An arginine stands out from a largely hydrophobic, helical patch on our target, a DUF4351 domain-containing protein from Oscillatoriaceae. The binder facing it is an antibody Fv. All structures and binding outcomes here are computed, not measured.

Target sequence: MPFLSPMEELIQEEAREQGRQEGMVESLLQILQIRFGELPPEVLEAVHGIEEMDILNLLFREAIAIASLAEFQVFLTSVKTSVE

Starting binder: VH: EVQLQESGPSLVKPSQTLSLTCSVTGDSSSSLALSWIRKFPGNKLEYMGYILGPADTDYHPSLKSRISITRDTSKNQHYLQLSSVTTEDTATYYCANYHSGYWGEGTLVTVSA VL: DIVLTQSPATLSVTPGDSVSLSCRASQSIYNILHWYQQKSHESPRLLIKYFNVLQSGIPSRFSGSGSGTDFTLSINSVETEDFGMYFCQQSASSPYTFGGGTKLEIK

The predicted pose of the binder on its target:
Amino acid sequence: MPFLSPMEELIQEEAREQGRQEGMVESLLQILQIRFGELPPEVLEAVHGIEEMDILNLLFREAIAIASLAEFQVFLTSVKTSVE
Amino acid sequence: EVQLQESGPSLVKPSQTLSLTCSVTGDSSSSLALSWIRKFPGNKLEYMGYILGPADTDYHPSLKSRISITRDTSKNQHYLQLSSVTTEDTATYYCANYHSGYWGEGTLVTVSA
Amino acid sequence: DIVLTQSPATLSVTPGDSVSLSCRASQSIYNILHWYQQKSHESPRLLIKYFNVLQSGIPSRFSGSGSGTDFTLSINSVETEDFGMYFCQQSASSPYTFGGGTKLEIK
């Protein structure tokens, strides 16, 4: 492996992290769509706006277990409020 | 109206395996998510673990080597197994719906020689 | 493990008083904090989910507030049926944990 400068290593790490975040968002939306059908645009926008992997992991766990889309939206609102 | 009921022996000897059943009855919108919680003498609550979906489990680290949470969807039952019990495992054991937060009535299990 | 510290341990009040119960988390729990009531010889009852969402069937005199690591359960005009134990619980990070509880008792 050729040498990478510290800046080049940082850029590669950021690209990998963005790819993991995008993959998690896609997986989360697929689960929600399988379980609940067509999603409201506000849910799509809220989920796409989440960059933190810890929050995405929490949403993913809830998407598997949650009883309704309405309850997922309440959870989503509460989590997003915590970071504002 | 959904109800949760714990059942199993009320007395278990040290070194044995504690086995409890949680039965779900009533109008079941089938919950795929169930938790086990215990309350020690002195009102301390411990979240033992949960099962989400078909077999996605998470266990309290202090119990991980001794605990098993499983389910049988055809019987609407969930199971807790805790091996190698000691007197410190004496507690009231509850099952609870992971999301709705409805708890069963609880069952006291005493571990005594 | 995330430690939830509840205070006070005991709160003695007269029916009609308004009270606040505290729960502090040792780290951020993303507002994924729940409040339970447990009366003697009963199972816990969920009062508040996600720090401020009042559950169906729970009287409106109960409310939740806070953010970050500091959360409060408020009871406006305590009724005799409200005496008992109150626990907070987090489900943001495994292992999920409970606070040590606050006993609400008649003065």

Binder residues are marked HC (heavy chain) or LC (light chain) and numbered sequentially along each chain; unmarked residues are the target's. Initially, that arginine, Arg61, hydrogen-bonds to LC Tyr96. The HC rests on Ala65 and Ile66, while the LC covers Ile55, Leu58 and a helical face from Glu71 to Ser82. Each candidate is built from, and compared with, the best design so far: the parent sequence.

The first candidate changes HC serine 31 to threonine, HC leucine 52 to isoleucine, LC alanine 92 to glycine and LC serine 94 to aspartate. With these introduced, predicted affinity rises. LC Asp94 forms a salt bridge with Arg61, where serine had no steady contact. The other positions behave as before, making the charge pair a plausible, though unisolated, cause. All four changes carry forward.

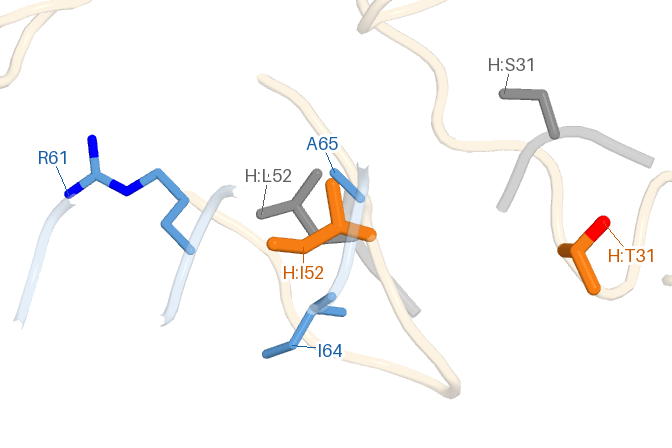
HC leucine 52 to isoleucine and serine 31 to threonine, with old side chains gray, new ones orange, and target Arg61, Ile64 and Ala65 blue. Only one of the repeated predictions is pictured each time, with dashes for its possible hydrogen bonds; the text goes by what most predictions agree on, which may be fewer bonds.

Next, LC tyrosine 30 goes to tryptophan, LC asparagine 31 to aspartate, LC valine 53 to tyrosine and LC tyrosine 96 to tryptophan. The predicted effect is strongly unfavorable. The original residues touch Ile55, Leu58, Val74 and Ser82 and hydrogen-bond to Ser78 and Arg61. Three larger side chains may crowd the interface, but the modelled complex is too uncertain to tell.

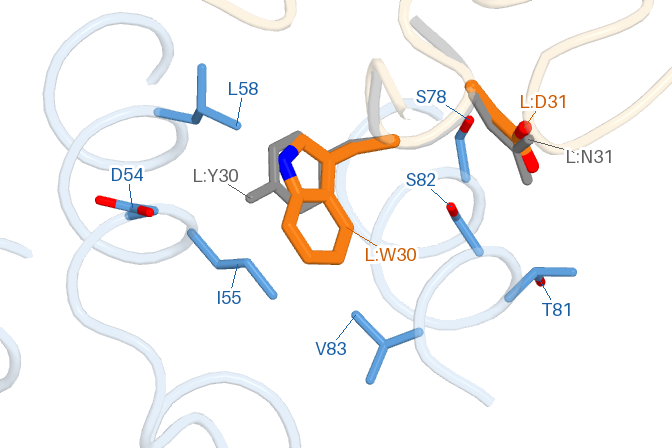
LC tyrosine 30 to tryptophan and asparagine 31 to aspartate, with target Ile55, Leu58, Ser78 and Ser82.

If HC tyrosine 50 changes to phenylalanine, HC tyrosine 98 to glycine, LC tyrosine 50 to phenylalanine and LC glycine 92 to valine, the complex is expected to form far less readily. No reliable structure emerges. The HC changes remove side chains that hydrogen-bond to Arg61 and Glu62, which may explain part of the loss.

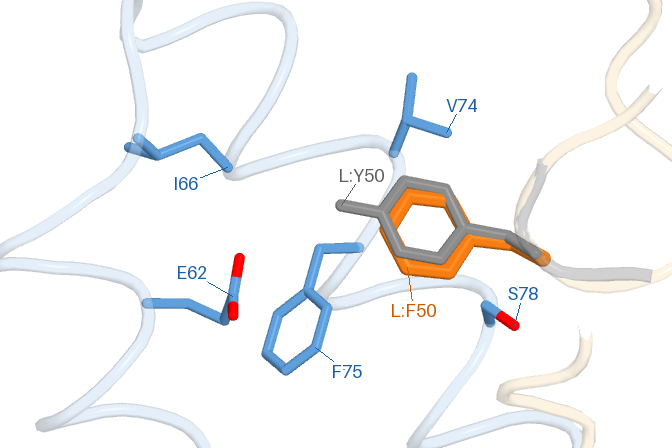
LC tyrosine 50 to phenylalanine, overlaid on the parent's pose, with target Val74, Phe75 and Ser78.

In the candidate changing HC histidine 99 to asparagine and LC glycine 92 to serine, the binder's predicted hold is about unchanged. HC position 99 loses Ile66, and LC Ser92 only grazes Leu58 and Arg61. Elsewhere, HC Ala33 gains Ala65 while LC Tyr30 loses Leu58, so the shifts may roughly cancel. The parent sequence stays.

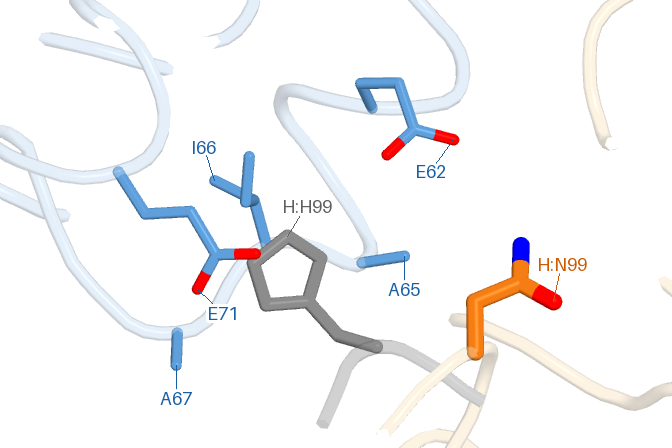
HC histidine 99 to asparagine, with target Ala65, Ile66 and Ala67.

After changing LC glycine 92 to serine and LC tyrosine 96 to isoleucine, modelled binding deteriorates sharply. Since the serine is tolerated in the previous candidate, suspicion falls on isoleucine, which offers Arg61 neither a hydroxyl nor a flat ring. There is no dependable pose to confirm this.

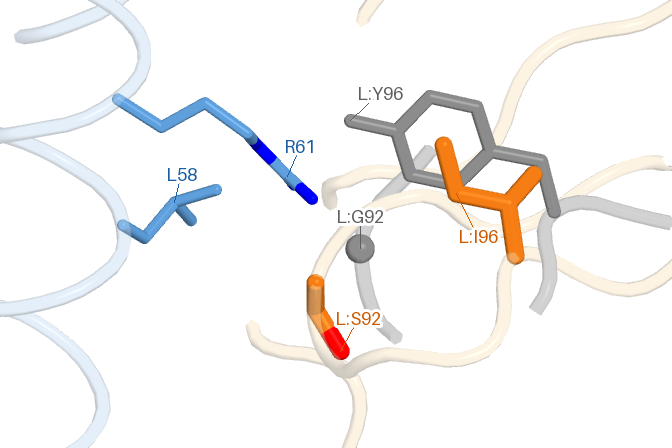
LC tyrosine 96 to isoleucine and glycine 92 to serine, with target Leu58 and Arg61.

With HC aspartate 56 changed to threonine and LC tyrosine 96 to arginine, predicted binding is roughly preserved. LC Arg96 trades the Arg61 hydrogen bond for a salt bridge with Glu62, which may compensate. HC position 56 loses only a faint touch on Ile64. Neither change is kept.

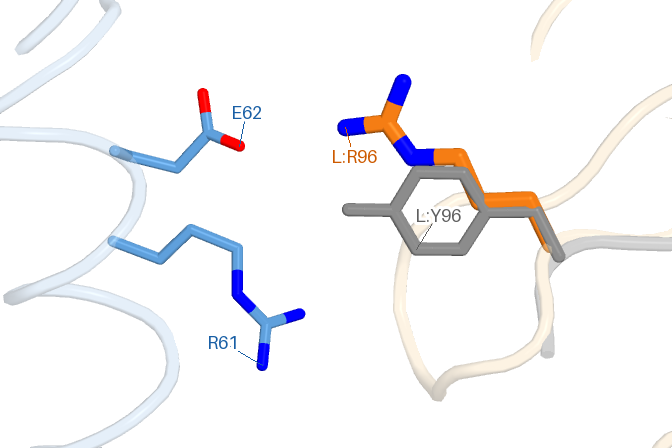
LC tyrosine 96 to arginine, with target Arg61 and Glu62.

When HC aspartate 56 goes to isoleucine and LC tyrosine 96 to phenylalanine, computed affinity rises. LC Phe96 lies against Arg61, while HC Tyr98 gains a hydrogen bond to that arginine and contact with Glu62. Aromatic faces suit arginine's flat, charged tip, and the lost hydroxyl appears replaceable. HC Ile56 skims Ile64, as aspartate did. Both changes join the parent sequence.

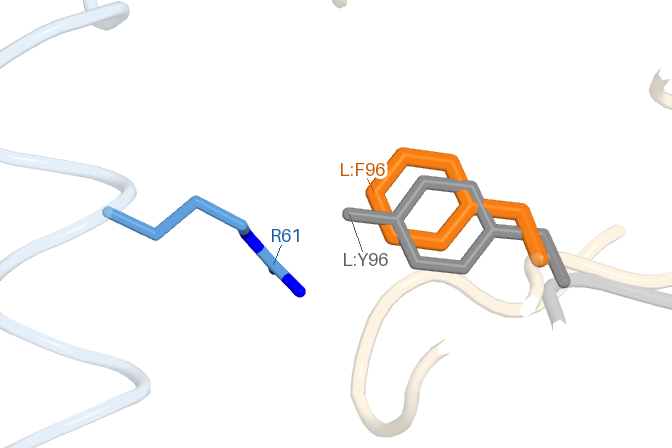
LC tyrosine 96 to phenylalanine, with target Arg61.

Another candidate changes HC alanine 33 to proline, LC tyrosine 30 to alanine, LC tyrosine 50 to methionine and LC phenylalanine 96 to tryptophan. The computed effect is highly unfavorable, and the binder cannot be placed with confidence. Losing the rings that cover Ile55, Leu58, Val74 and Phe75 could be responsible, as could a proline-distorted loop or extra bulk beside Arg61.

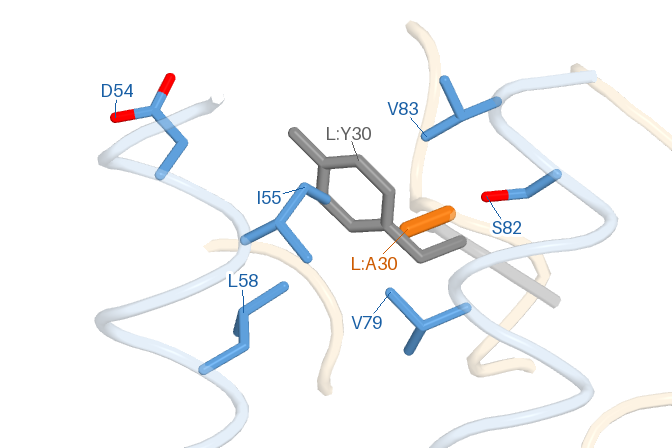
LC tyrosine 30 to alanine, with target Ile55, Leu58 and Val79.

Change HC isoleucine 52 to leucine, HC alanine 55 to glycine, HC isoleucine 56 to aspartate and LC aspartate 94 to tyrosine, and the complex is predicted to form much less readily. HC Leu52 still meets Ile64 and Ala65, but LC Tyr94 finds no steady partner. Losing the Arg61 salt bridge plausibly outweighs new contacts elsewhere with Ile64 and Glu71.

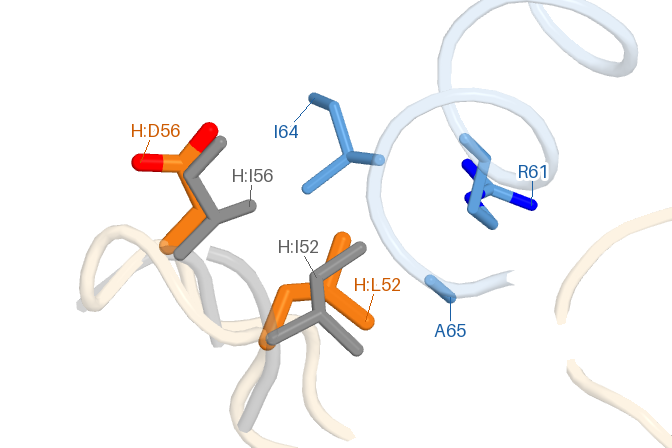
HC isoleucine 52 to leucine and isoleucine 56 to aspartate, with target Arg61, Ile64 and Ala65.

In the candidate taking HC isoleucine 52 to leucine and LC tyrosine 30 to asparagine, the modelled hold is far weaker. The leucine keeps Ala65 but loses Ile64, and the small, polar asparagine keeps Ile55 but loses Leu58. Both reduce hydrophobic contact, so either could contribute.

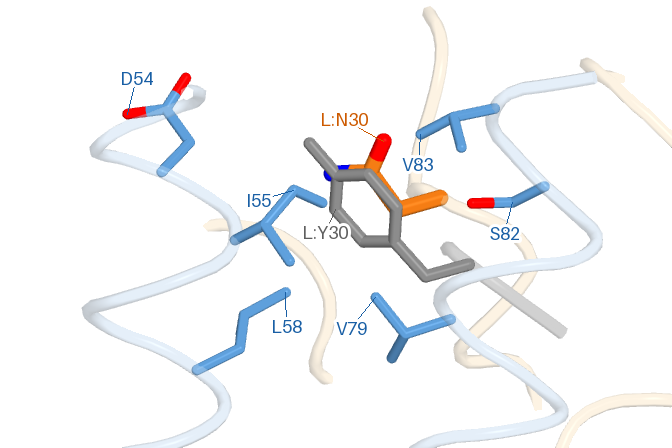
LC tyrosine 30 to asparagine, with target Ile55, Leu58 and Val79.

After HC tyrosine 50 changes to glutamate and LC serine 91 to threonine, predicted binding deteriorates greatly. Arg61 gains salt bridges to HC Glu50 and HC Asp58, but loses the tyrosine ring and its hydrogen bonds to the LC Ser91 backbone and HC Tyr98. That residue also stops resting on Glu62 and Ala65. Extra charge seems a poor substitute for this close-fitting arrangement.

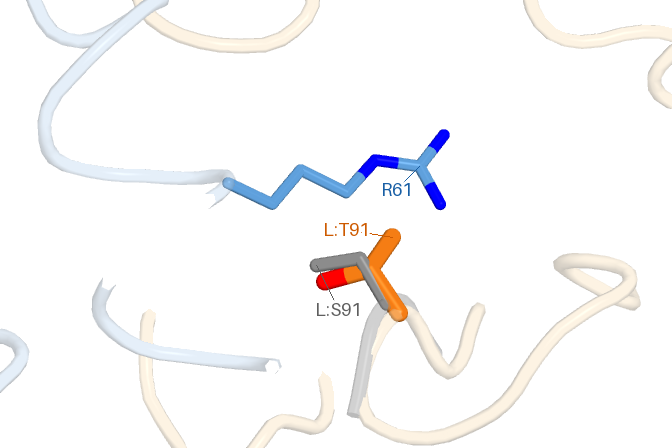
LC serine 91 to threonine, with target Arg61.

With LC tyrosine 30 changed to asparagine and LC tyrosine 50 to serine, computed binding is severely impaired. The resulting geometry is unreliable, but small polar groups probably cannot cover Ile55, Leu58, Val74 and Phe75 as the rings do.

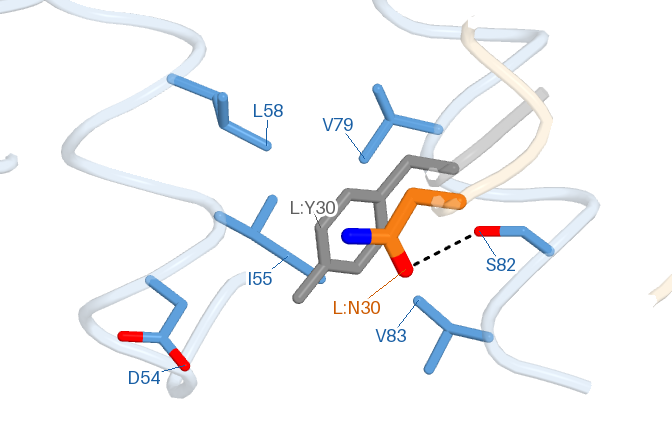
LC tyrosine 30 to asparagine, with target Asp54, Ile55 and Leu58.

When HC alanine 33 goes to tyrosine and LC isoleucine 32 to valine, predicted affinity rises. HC Tyr33 stays on Ala65, and the shorter LC Val32 keeps Phe75 but releases Val79. These contacts hardly explain the gain, which may come from the interface resettling: HC His99 now hydrogen-bonds to the Ala65 backbone, and LC Tyr50 to Glu71. Both changes carry forward.

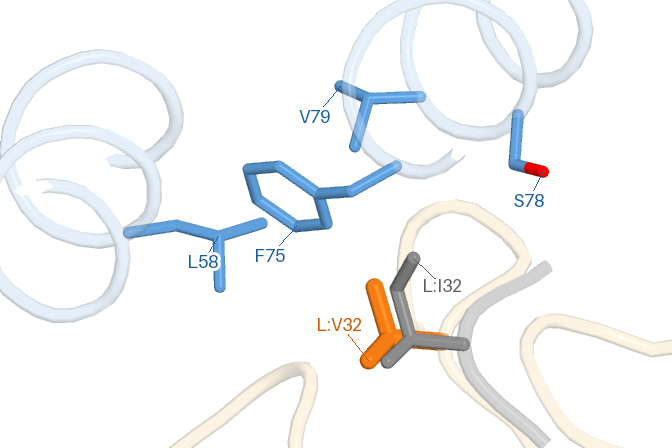
LC isoleucine 32 to valine, with target Leu58, Phe75 and Val79.

For LC asparagine 31 to serine plus LC phenylalanine 51 to leucine, the modelled effect is very unfavorable. Both originals press against Ser78, and the asparagine hydrogen-bonds to its backbone. The shorter serine only brushes Ser78 and Ser82, while leucine makes no steady contact, suggesting both lack the reach. LC Tyr50 also switches its hydrogen bond from Glu71 to Glu62.

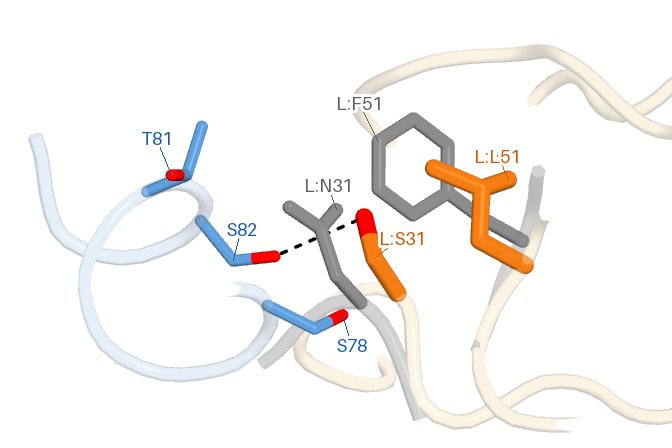
LC asparagine 31 to serine and phenylalanine 51 to leucine, with target Ser78, Thr81 and Ser82.

If HC isoleucine 52 changes to tryptophan, HC glycine 53 to serine, HC isoleucine 56 to valine and HC histidine 99 to leucine, the complex is expected to form far less readily. HC Trp52 keeps Ile64 but loses Ala65. HC Leu99 gives up Ile66, Ala67 and the Ala65 backbone bond, and hydrogen bonds to Arg61 and Glu71 vanish elsewhere. Since an earlier parent tolerates asparagine at HC position 99, the wider disruption may matter more than the histidine alone.

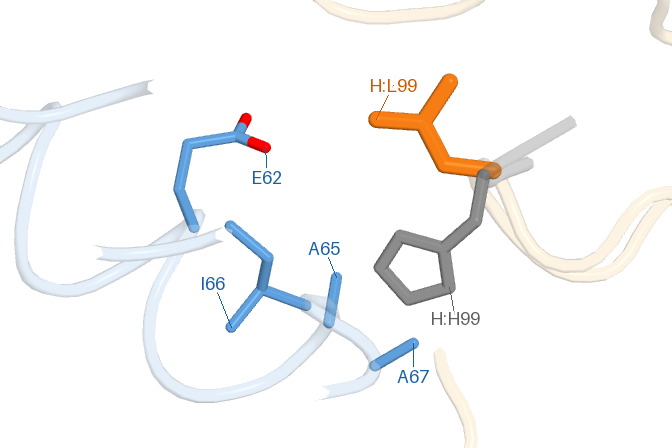
HC histidine 99 to leucine, with target Glu62, Ala65, Ile66 and Ala67.

The best design carries HC Thr31, Tyr33, Ile52 and Ile56 with LC Val32, Gly92, Asp94 and Phe96, and is predicted to bind far better than the start.

Final binder: VH: EVQLQESGPSLVKPSQTLSLTCSVTGDSSSTLYLSWIRKFPGNKLEYMGYIIGPAITDYHPSLKSRISITRDTSKNQHYLQLSSVTTEDTATYYCANYHSGYWGEGTLVTVSA VL: DIVLTQSPATLSVTPGDSVSLSCRASQSIYNVLHWYQQKSHESPRLLIKYFNVLQSGIPSRFSGSGSGTDFTLSINSVETEDFGMYFCQQSGSDPFTFGGGTKLEIK

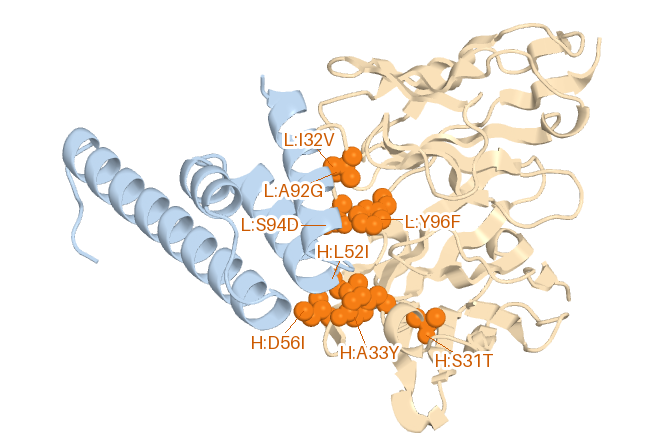
The final complex, with the target pale blue, the binder pale orange and side chains that differ from the start as orange spheres.

Because the changes always come in groups, lessons about single positions are inferences. Around Arg61, the predictions favor mixed chemistry: a carboxylate at LC 94, rings at LC 96 and HC 50, and hydrogen bonds from HC Tyr98 and the LC Ser91 backbone. They favor LC Tyr30 over Ile55 and Leu58, LC Tyr50 and a compact LC Val32 against Phe75, LC Lys49 opposite Glu71, and LC Asn31 and Phe51 at Ser78. HC Tyr33, Ile52 and His99 cover the stretch from Ile64 to Ala67.

They disfavor candidates that shrink the LC's contacting rings, put tryptophan or isoleucine at LC 96, or buy extra salt bridges at the cost of the packing and hydrogen bonds around Arg61.